# Design review: an antibody Fv against a Pseudomonas AraC-family regulator

The target is an AraC-family transcriptional regulator from an unclassified Pseudomonas, possibly a single domain of it.

Target sequence: MDTGNAQSDLPAIRLSAWQLCRAKQLIEAHLDEPLSIAWLARECSLSRCHFSCAFHGSTGVSPHQWLTRARLARARNLLLAGNSVAAVACACGFNDQAHFARVFSRWQGLAPSRWRSAQQLDG

The site is mostly helical, mixing arginines with aromatic and polar side chains. All structures and binding effects described here come from computation, not measurement.

Starting Fv: VH: EVQLVESGGGLVQPGGSLRLSCATSGYTVGDYRTHWMRQAPGKGLEWVAGIGIYGVDTSYADSVKGRFTISVDKSKNTLYLQMNSLRAEDTAVYYCARDGNKGRGGFYVGPDVWGQGTLVTVSS VL: DIQMTQSPSSLSASVGDRVTITCRASQDIYHELNWYQQKPGKAPKLLIYYADSLQSGVPSRFSGSGSGTDYTLTISSLQPEDFATYYCQQDDRTPLTFGAGTKVEIK

Predicted complex (target, then binder):
Amino acid sequence: MDTGNAQSDLPAIRLSAWQLCRAKQLIEAHLDEPLSIAWLARECSLSRCHFSCAFHGSTGVSPHQWLTRARLARARNLLLAGNSVAAVACACGFNDQAHFARVFSRWQGLAPSRWRSAQQLDG
Amino acid sequence: EVQLVESGGGLVQPGGSLRLSCATSGYTVGDYRTHWMRQAPGKGLEWVAGIGIYGVDTSYADSVKGRFTISVDKSKNTLYLQMNSLRAEDTAVYYCARDGNKGRGGFYVGPDVWGQGTLVTVSS
Amino acid sequence: DIQMTQSPSSLSASVGDRVTITCRASQDIYHELNWYQQKPGKAPKLLIYYADSLQSGVPSRFSGSGSGTDYTLTISSLQPEDFATYYCQQDDRTPLTFGAGTKVEIK
């Protein structure tokens, strides 16, 4: 019988292999639109709380962080392809260009257009 | 080991100037954002200024704009806060903090390493 | 500027208690919220970043949750070393802003 005390540091709960694969696929397929964590959990046959804990147990990060990393990877590619910052924000699921610019700057260290210029100079 | 060490604090009269230093080691200072934070005695934390990677994109709290200047000397792996026109309300312990803008595997982590702080007292 | 309203300002608790601290932002901060622990005479220590991500080396009894404007830090079973002041801080945009702090004291 689990008492829930001295074993609080036991290995975190994890997604099954199929749940993890499904979650990653759904995230990648929905980068350009709002993505509900509750919806994602239901697609993996889990409650939101269970899914978030298990996703973190399997990947080491929250579903929100995973989604943001994936969106920024697409954003970098689109910026290098010459798209405007406004177009990139929209294509990566940001409804607010200013928010996109702040997130990009925080994660990449430079504002989007300045970051693009720095990549070409390193070229 | 990553370390930040603040220095340059002391007693100064209103209207005076001080320059704080933040000596960094264990990483390249230009690869991370860095902030100056402060805490008045018995009070909470307040953000003062920030500087982005490569030493660009400076920002300041409204209470210090025009009086304080953040800068970096990459050759010395050191950040500075030049404080001019000091006021009594600037009395605080000043911390520098590295902003971990690249987490594990490229994920963002916030201000994860702080210095021990340096005390600035502004009084007549 | 984004105001961070933290509550309570202080609380008394015993070892083993569950402690909950809340933080409300004046507008959406998109999960860009950090939690810090500070002991007297020491620099703040990052506990939680991105609202719900546990910093390396921080015990699993600490957890963060929330979205939009409302965020929570929970300590599931308070330990003697957890008596400290806790701060939330939004990291969405400059100026970066902190809550006023919550002092957790021995009952």

Binder residues carry H: (heavy chain) or L: (light chain), and unprefixed residues are the target's. Numbering is sequential along each chain.

## H:Tyr108 to Val

In CDR-H3, H:Tyr108 rests against Arg106 and Trp107, and its backbone hydrogen-bonds to Gln65. The prediction flags valine as a possible no-op for affinity, so the start remains the running best. Valine keeps these contacts despite shifts elsewhere, suggesting the ring is dispensable.

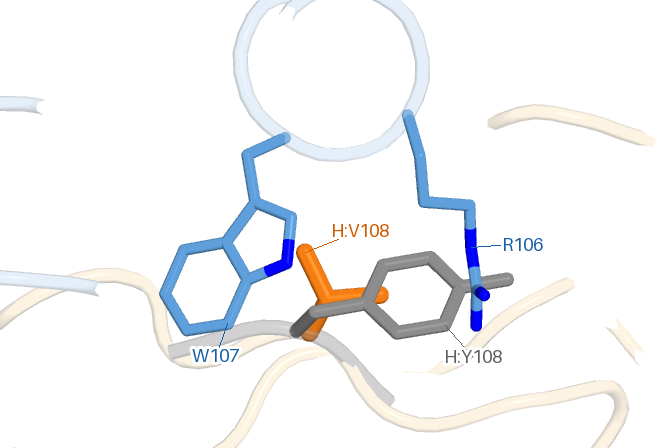
H:Tyr108 to Val beside Arg106 and Trp107, with the old side chain gray, the new one orange and target residues blue. Here and below, any dashes link polar atoms that lie close in one sampled model; some don't hold up in repeat predictions, and the text doesn't count them.

## L:Tyr49 to Trp and L:Ser53 to Tyr

Framework residue L:Tyr49 grazes Gln65, to which L:Ser53 in CDR-L2 hydrogen-bonds. This mutant's predicted affinity comes out far behind the running best. No reliable pose emerges. Crowding near Gln65 is plausible, but neither mutation can be singled out.

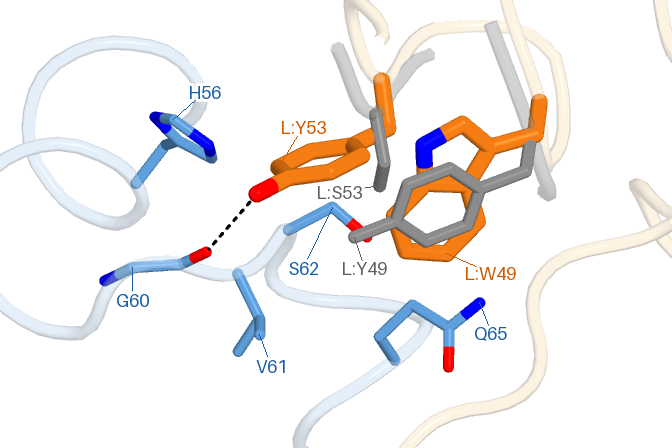
L:Tyr49 to Trp and L:Ser53 to Tyr near Val61, Ser62 and Gln65.

## L:Glu32 to Arg

L:Glu32 in CDR-L1 lies against Arg106 and forms a salt bridge with it. The binder bearing arginine is predicted to engage the target far less tightly than the running best does. Its pose is uncertain, but replacing an attraction with like-charge repulsion is a likely cause.

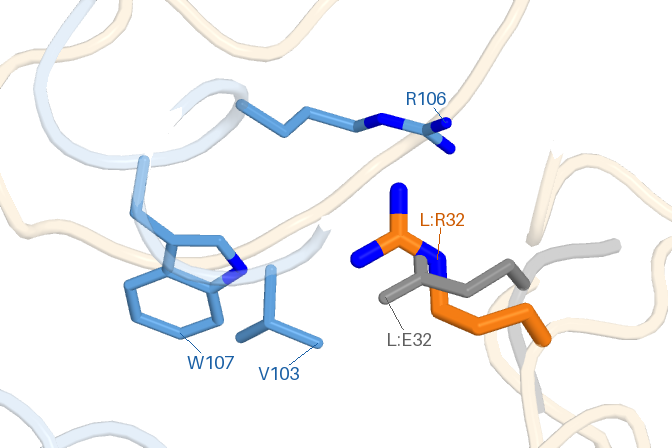
L:Glu32 to Arg with Val103, Arg106 and Trp107.

## H:Tyr108 to Gly and L:His31 to Phe

H:Tyr108 contacts Gln65, Arg106 and Trp107, while L:His31 in CDR-L1 touches and hydrogen-bonds to His64. This form of the binder is modelled to grip the target less tightly. There is no dependable pose to inspect. Lost packing, a looser loop or the missing histidine hydrogen bond could each contribute.

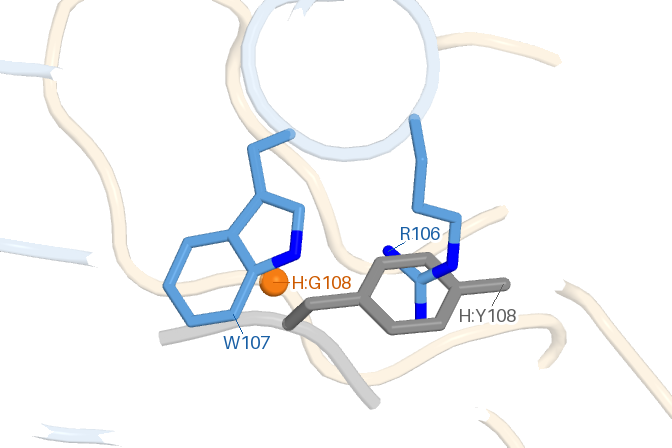
H:Tyr108 to Gly beside Arg106 and Trp107.

## L:His31 to Tyr

Here L:His31, the partner of His64, changes alone. Should tyrosine be adopted, the target is expected to be held about equally tightly, so histidine stays. Tyrosine still leans on His64 without the hydrogen bond, which suggests that bond contributes little.

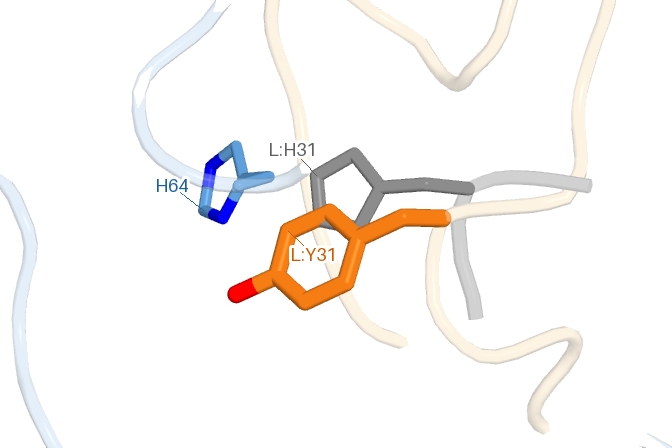
L:His31 to Tyr next to His64.

## L:Arg93 to Gln

L:Arg93 in CDR-L3 sits against Arg102 despite their like charges. What glutamine produces is weaker predicted binding. It keeps the Arg102 contact and removes the apparent repulsion, so the contacts do not explain the loss.

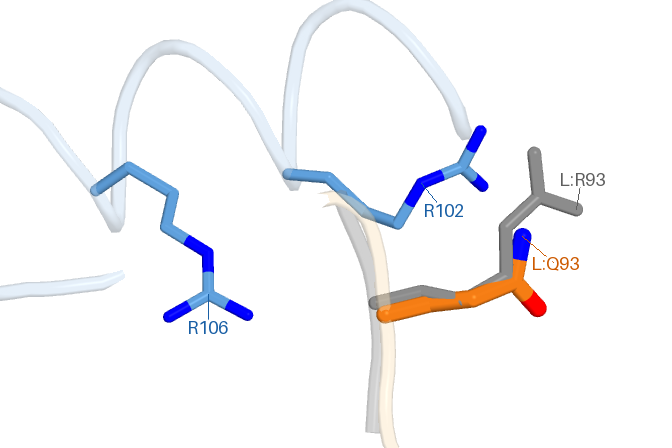
L:Arg93 to Gln with Arg102 and Arg106.

## H:Phe107 to Leu

H:Phe107 in CDR-H3 spans Val61, Gln65, Trp66, Arg69 and Trp107. Leucine is flagged as a possible no-op for computed affinity and is not kept. It reaches only Val61 and Gln65, but H:Asn101 and L:Tyr50 now touch Trp107, perhaps compensating.

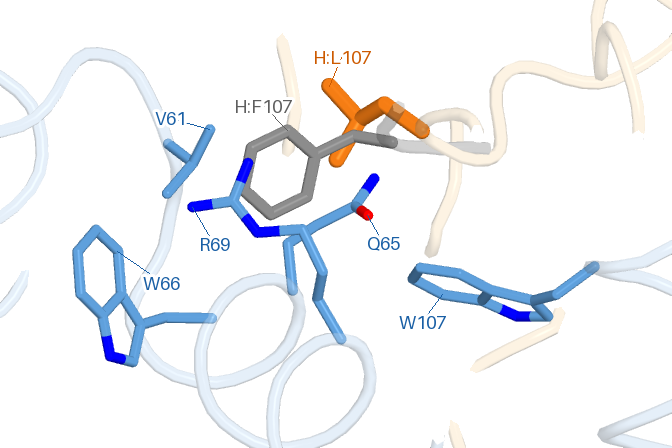
H:Phe107 to Leu among Val61, Gln65, Trp66, Arg69 and Trp107.

## L:Glu32 to Tyr

This mutation exchanges the acid paired with Arg106 for a neutral ring. Set against the running best, its predicted affinity comes out ahead, and it is carried forward. L:Tyr32 lies against Arg106 and Trp107 and hydrogen-bonds to the latter, while CDR-H2 gains contacts with Leu110 and Ala118. The ring and its hydrogen bond probably outweigh the lost salt bridge, especially as L:Asp92 now pairs with Arg106.

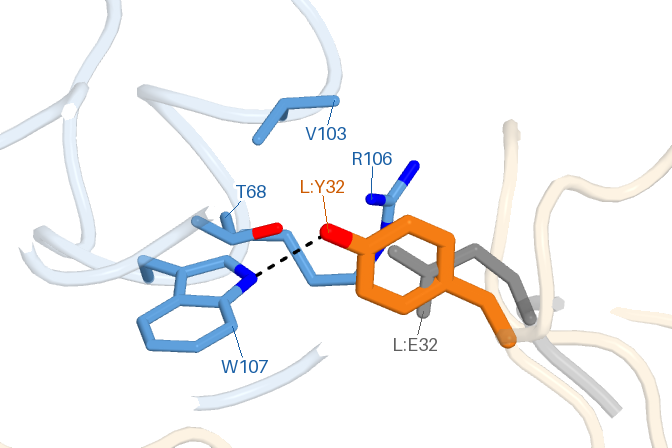
L:Glu32 to Tyr with Thr68, Val103, Arg106 and Trp107.

## L:Asp92 to Glu

L:Asp92 in CDR-L3 makes salt bridges and backbone hydrogen bonds to Arg102 and Arg106. The binder bearing glutamate is predicted to engage about as tightly as the running best, which stands. The backbone bond to Arg102 goes but the salt bridges survive, so charge seems to matter more than length.

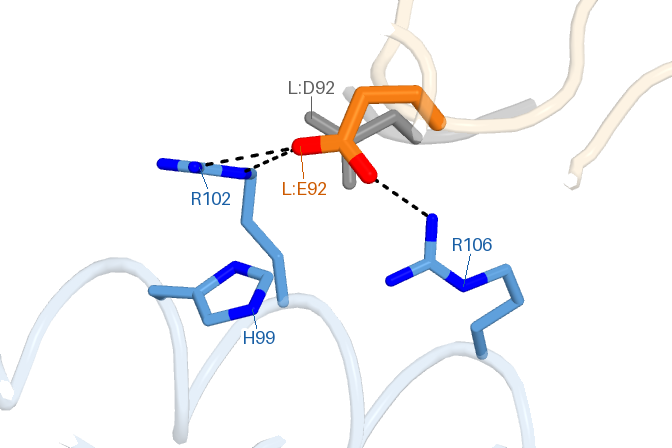
L:Asp92 to Glu near His99, Arg102 and Arg106.

## H:Phe107 to Met and L:Tyr50 to Phe

H:Phe107 covers the patch around Val61 and Trp107, and L:Tyr50 in CDR-L2 rests on His64 and Gln65. This form is modelled to grip the target more tightly and becomes the running best. L:Phe50 keeps the same partners, while H:Met107 only brushes the target. The contacts offer no clear reason for the gain, and the credit cannot be divided.

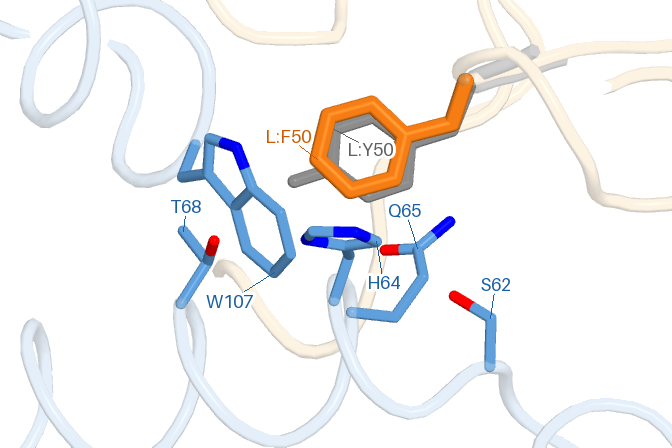
L:Tyr50 to Phe with His64, Gln65, Thr68 and Trp107.

## L:Phe50 to Gly and L:Asp92 to Ala

L:Phe50 lies on His64 and Gln65, and L:Asp92 bridges Arg102 and Arg106. Should both mutations be adopted, the target is expected to be held far more weakly. No trustworthy pose results. Removing the ring, the charge or both could be responsible.

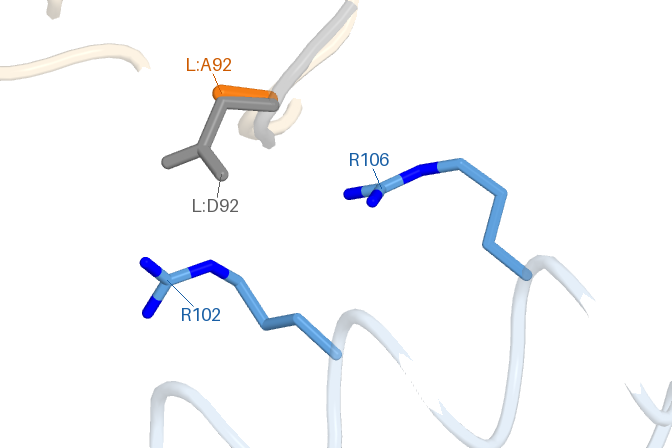
L:Asp92 to Ala, laid onto the earlier design's pose, with Arg102 and Arg106.

## H:Tyr108 to Pro and L:Phe50 to Trp

Both old residues meet Gln65, H:Tyr108 through its backbone and L:Phe50 through packing. What this pair produces is much weaker predicted binding. Tryptophan adds contact with Trp107, but the backbone hydrogen bonds from H:108 and L:Asp92 disappear. Proline's lack of an amide hydrogen may matter, as may tryptophan's bulk.

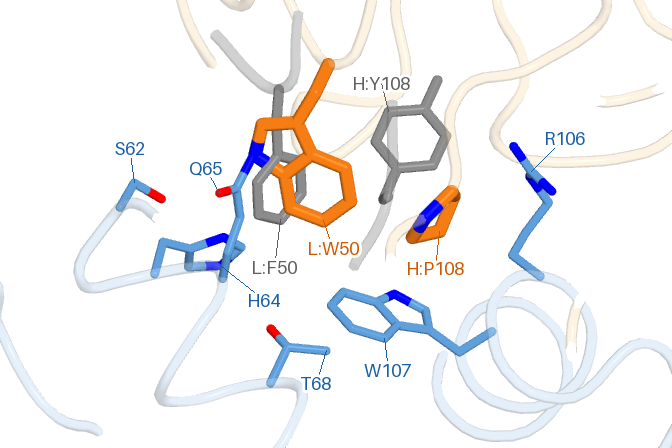
H:Tyr108 to Pro and L:Phe50 to Trp with His64, Gln65, Arg106 and Trp107.

## L:Asp92 to Gln

The acid bridging Arg102 and Arg106 becomes a neutral amide. The prediction flags a possible large affinity loss. The pose is unresolved, but since similarly sized glutamate is tolerated, the missing charge is the likely cause.

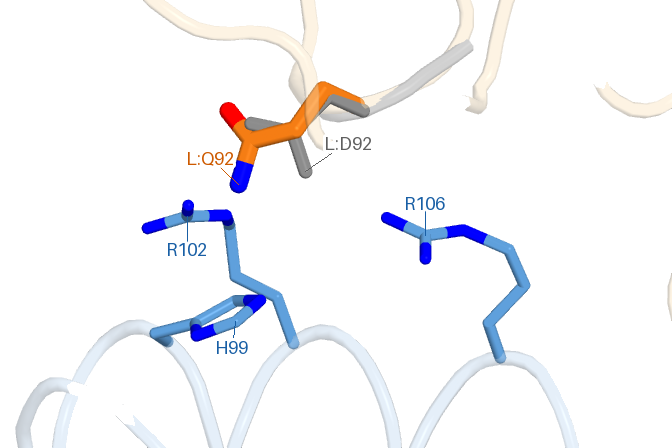
L:Asp92 to Gln, laid onto the earlier design's pose, with His99, Arg102 and Arg106.

## H:Tyr54 to Phe

H:Tyr54 in CDR-H2 touches Leu110. The mutant's computed affinity comes out about even with the running best, and tyrosine stays. Phenylalanine makes the same contact, so the hydroxyl appears unimportant.

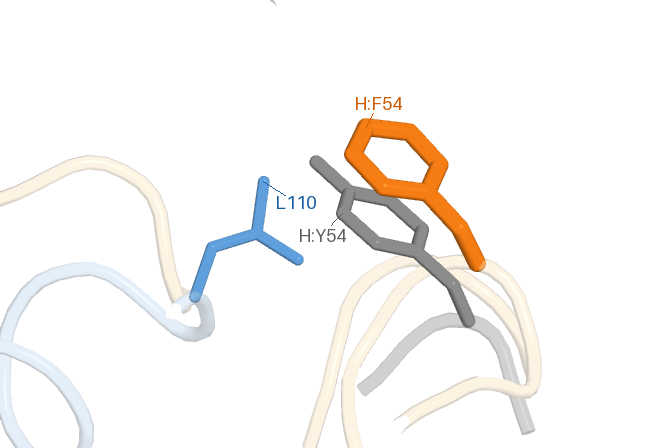
H:Tyr54 to Phe beside Leu110.

## H:Arg104 to Gly

H:Arg104 in CDR-H3 only skims Trp107 and Gln108. The binder bearing glycine is predicted to engage more tightly than the running best, and replaces it. H:Gly104 forms a backbone-to-backbone hydrogen bond with Trp107. Glycine's flexibility may permit that approach, and shedding a positive charge may help near this basic site.

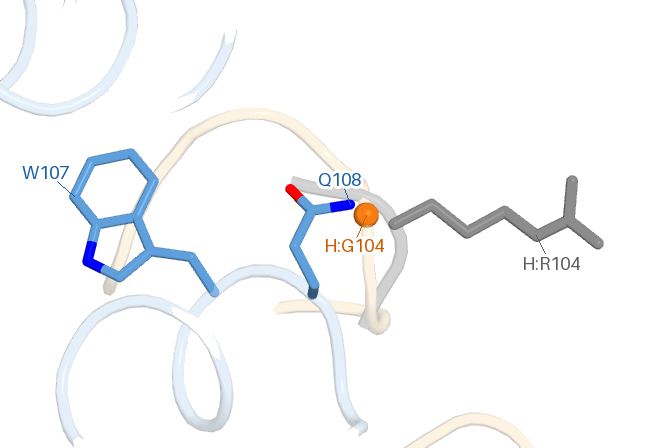
H:Arg104 to Gly with Trp107 and Gln108.

## H:Tyr108 to Asp

H:Tyr108 still covers Arg106 and Trp107 and bonds to Gln65. The aspartate form is modelled to grip the target far less tightly. It gains a salt bridge to Arg106, but its Gln65 bond is lost, as is the bond from L:Tyr32 to Trp107. Since valine is tolerated, the cost probably lies in burying a charge.

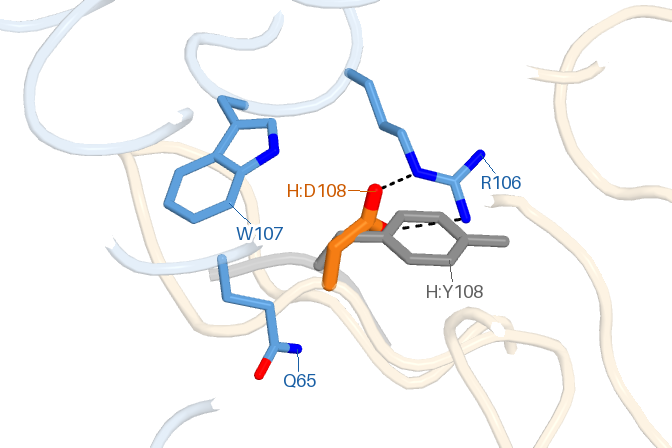
H:Tyr108 to Asp with Gln65, Arg106 and Trp107.

## L:Arg93 to Phe

L:Arg93 remains alongside Arg102. Should phenylalanine be adopted, the target is expected to be held about equally tightly, so arginine stays. The ring keeps the Arg102 contact, and L:His31 regains its hydrogen bond to His64. Given the glutamine result, side-chain size may count for more than charge here.

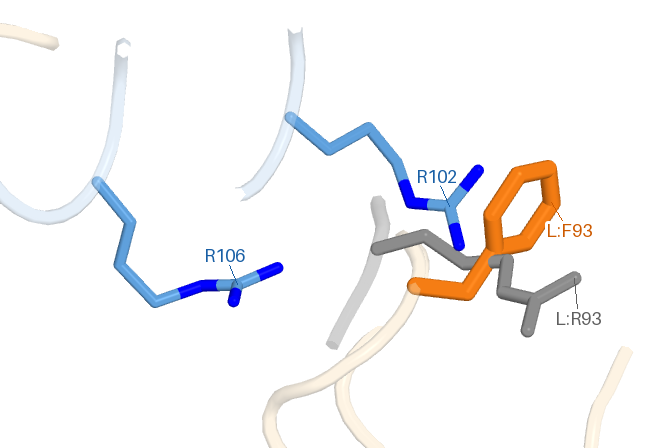
L:Arg93 to Phe with Arg102 and Arg106.

## The final design and what the predictions favor

The overall best carries L:Glu32 to Tyr, L:Tyr50 to Phe, H:Arg104 to Gly and H:Phe107 to Met. Its predicted binding is far better than the start's, and its interface is confidently modelled.

Final Fv: VH: EVQLVESGGGLVQPGGSLRLSCATSGYTVGDYRTHWMRQAPGKGLEWVAGIGIYGVDTSYADSVKGRFTISVDKSKNTLYLQMNSLRAEDTAVYYCARDGNKGGGGMYVGPDVWGQGTLVTVSS VL: DIQMTQSPSSLSASVGDRVTITCRASQDIYHYLNWYQQKPGKAPKLLIYFADSLQSGVPSRFSGSGSGTDYTLTISSLQPEDFATYYCQQDDRTPLTFGAGTKVEIK

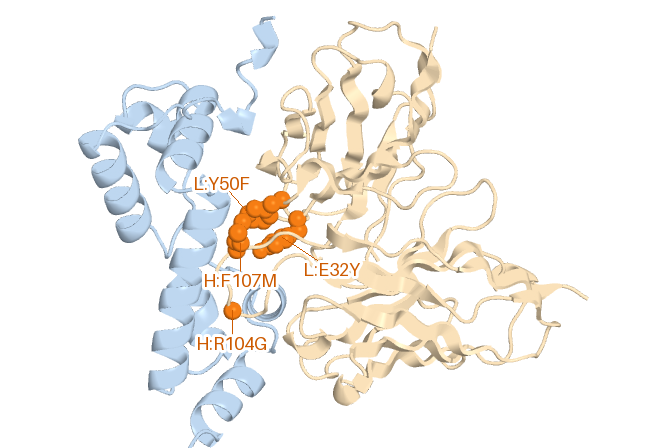
The final complex, with the target pale blue, the binder pale orange and side chains that differ from the start as orange spheres.

The predictions favor a binder built around Arg102, Arg106 and Trp107. They call for an acid at L:92, tyrosine at L:32, and an uncharged packing residue such as tyrosine or valine at H:108 that preserves the backbone bond to Gln65. Glycine is favored over arginine at H:104. L:Phe50, against His64 and Gln65, is favored together with H:Met107, while L:31 and H:54 tolerate the aromatic swaps tried singly.

The predictions disfavor arginine at L:32, a neutral L:92, aspartate at H:108 and glutamine at L:93. Paired mutants also cast doubt on enlarging L:49 and L:53, on glycine or proline at H:108, and on glycine or tryptophan at L:50. Although the site is rich in arginine, an acid is not favored everywhere: where Arg106 meets Trp107, neutral packing is predicted to serve better.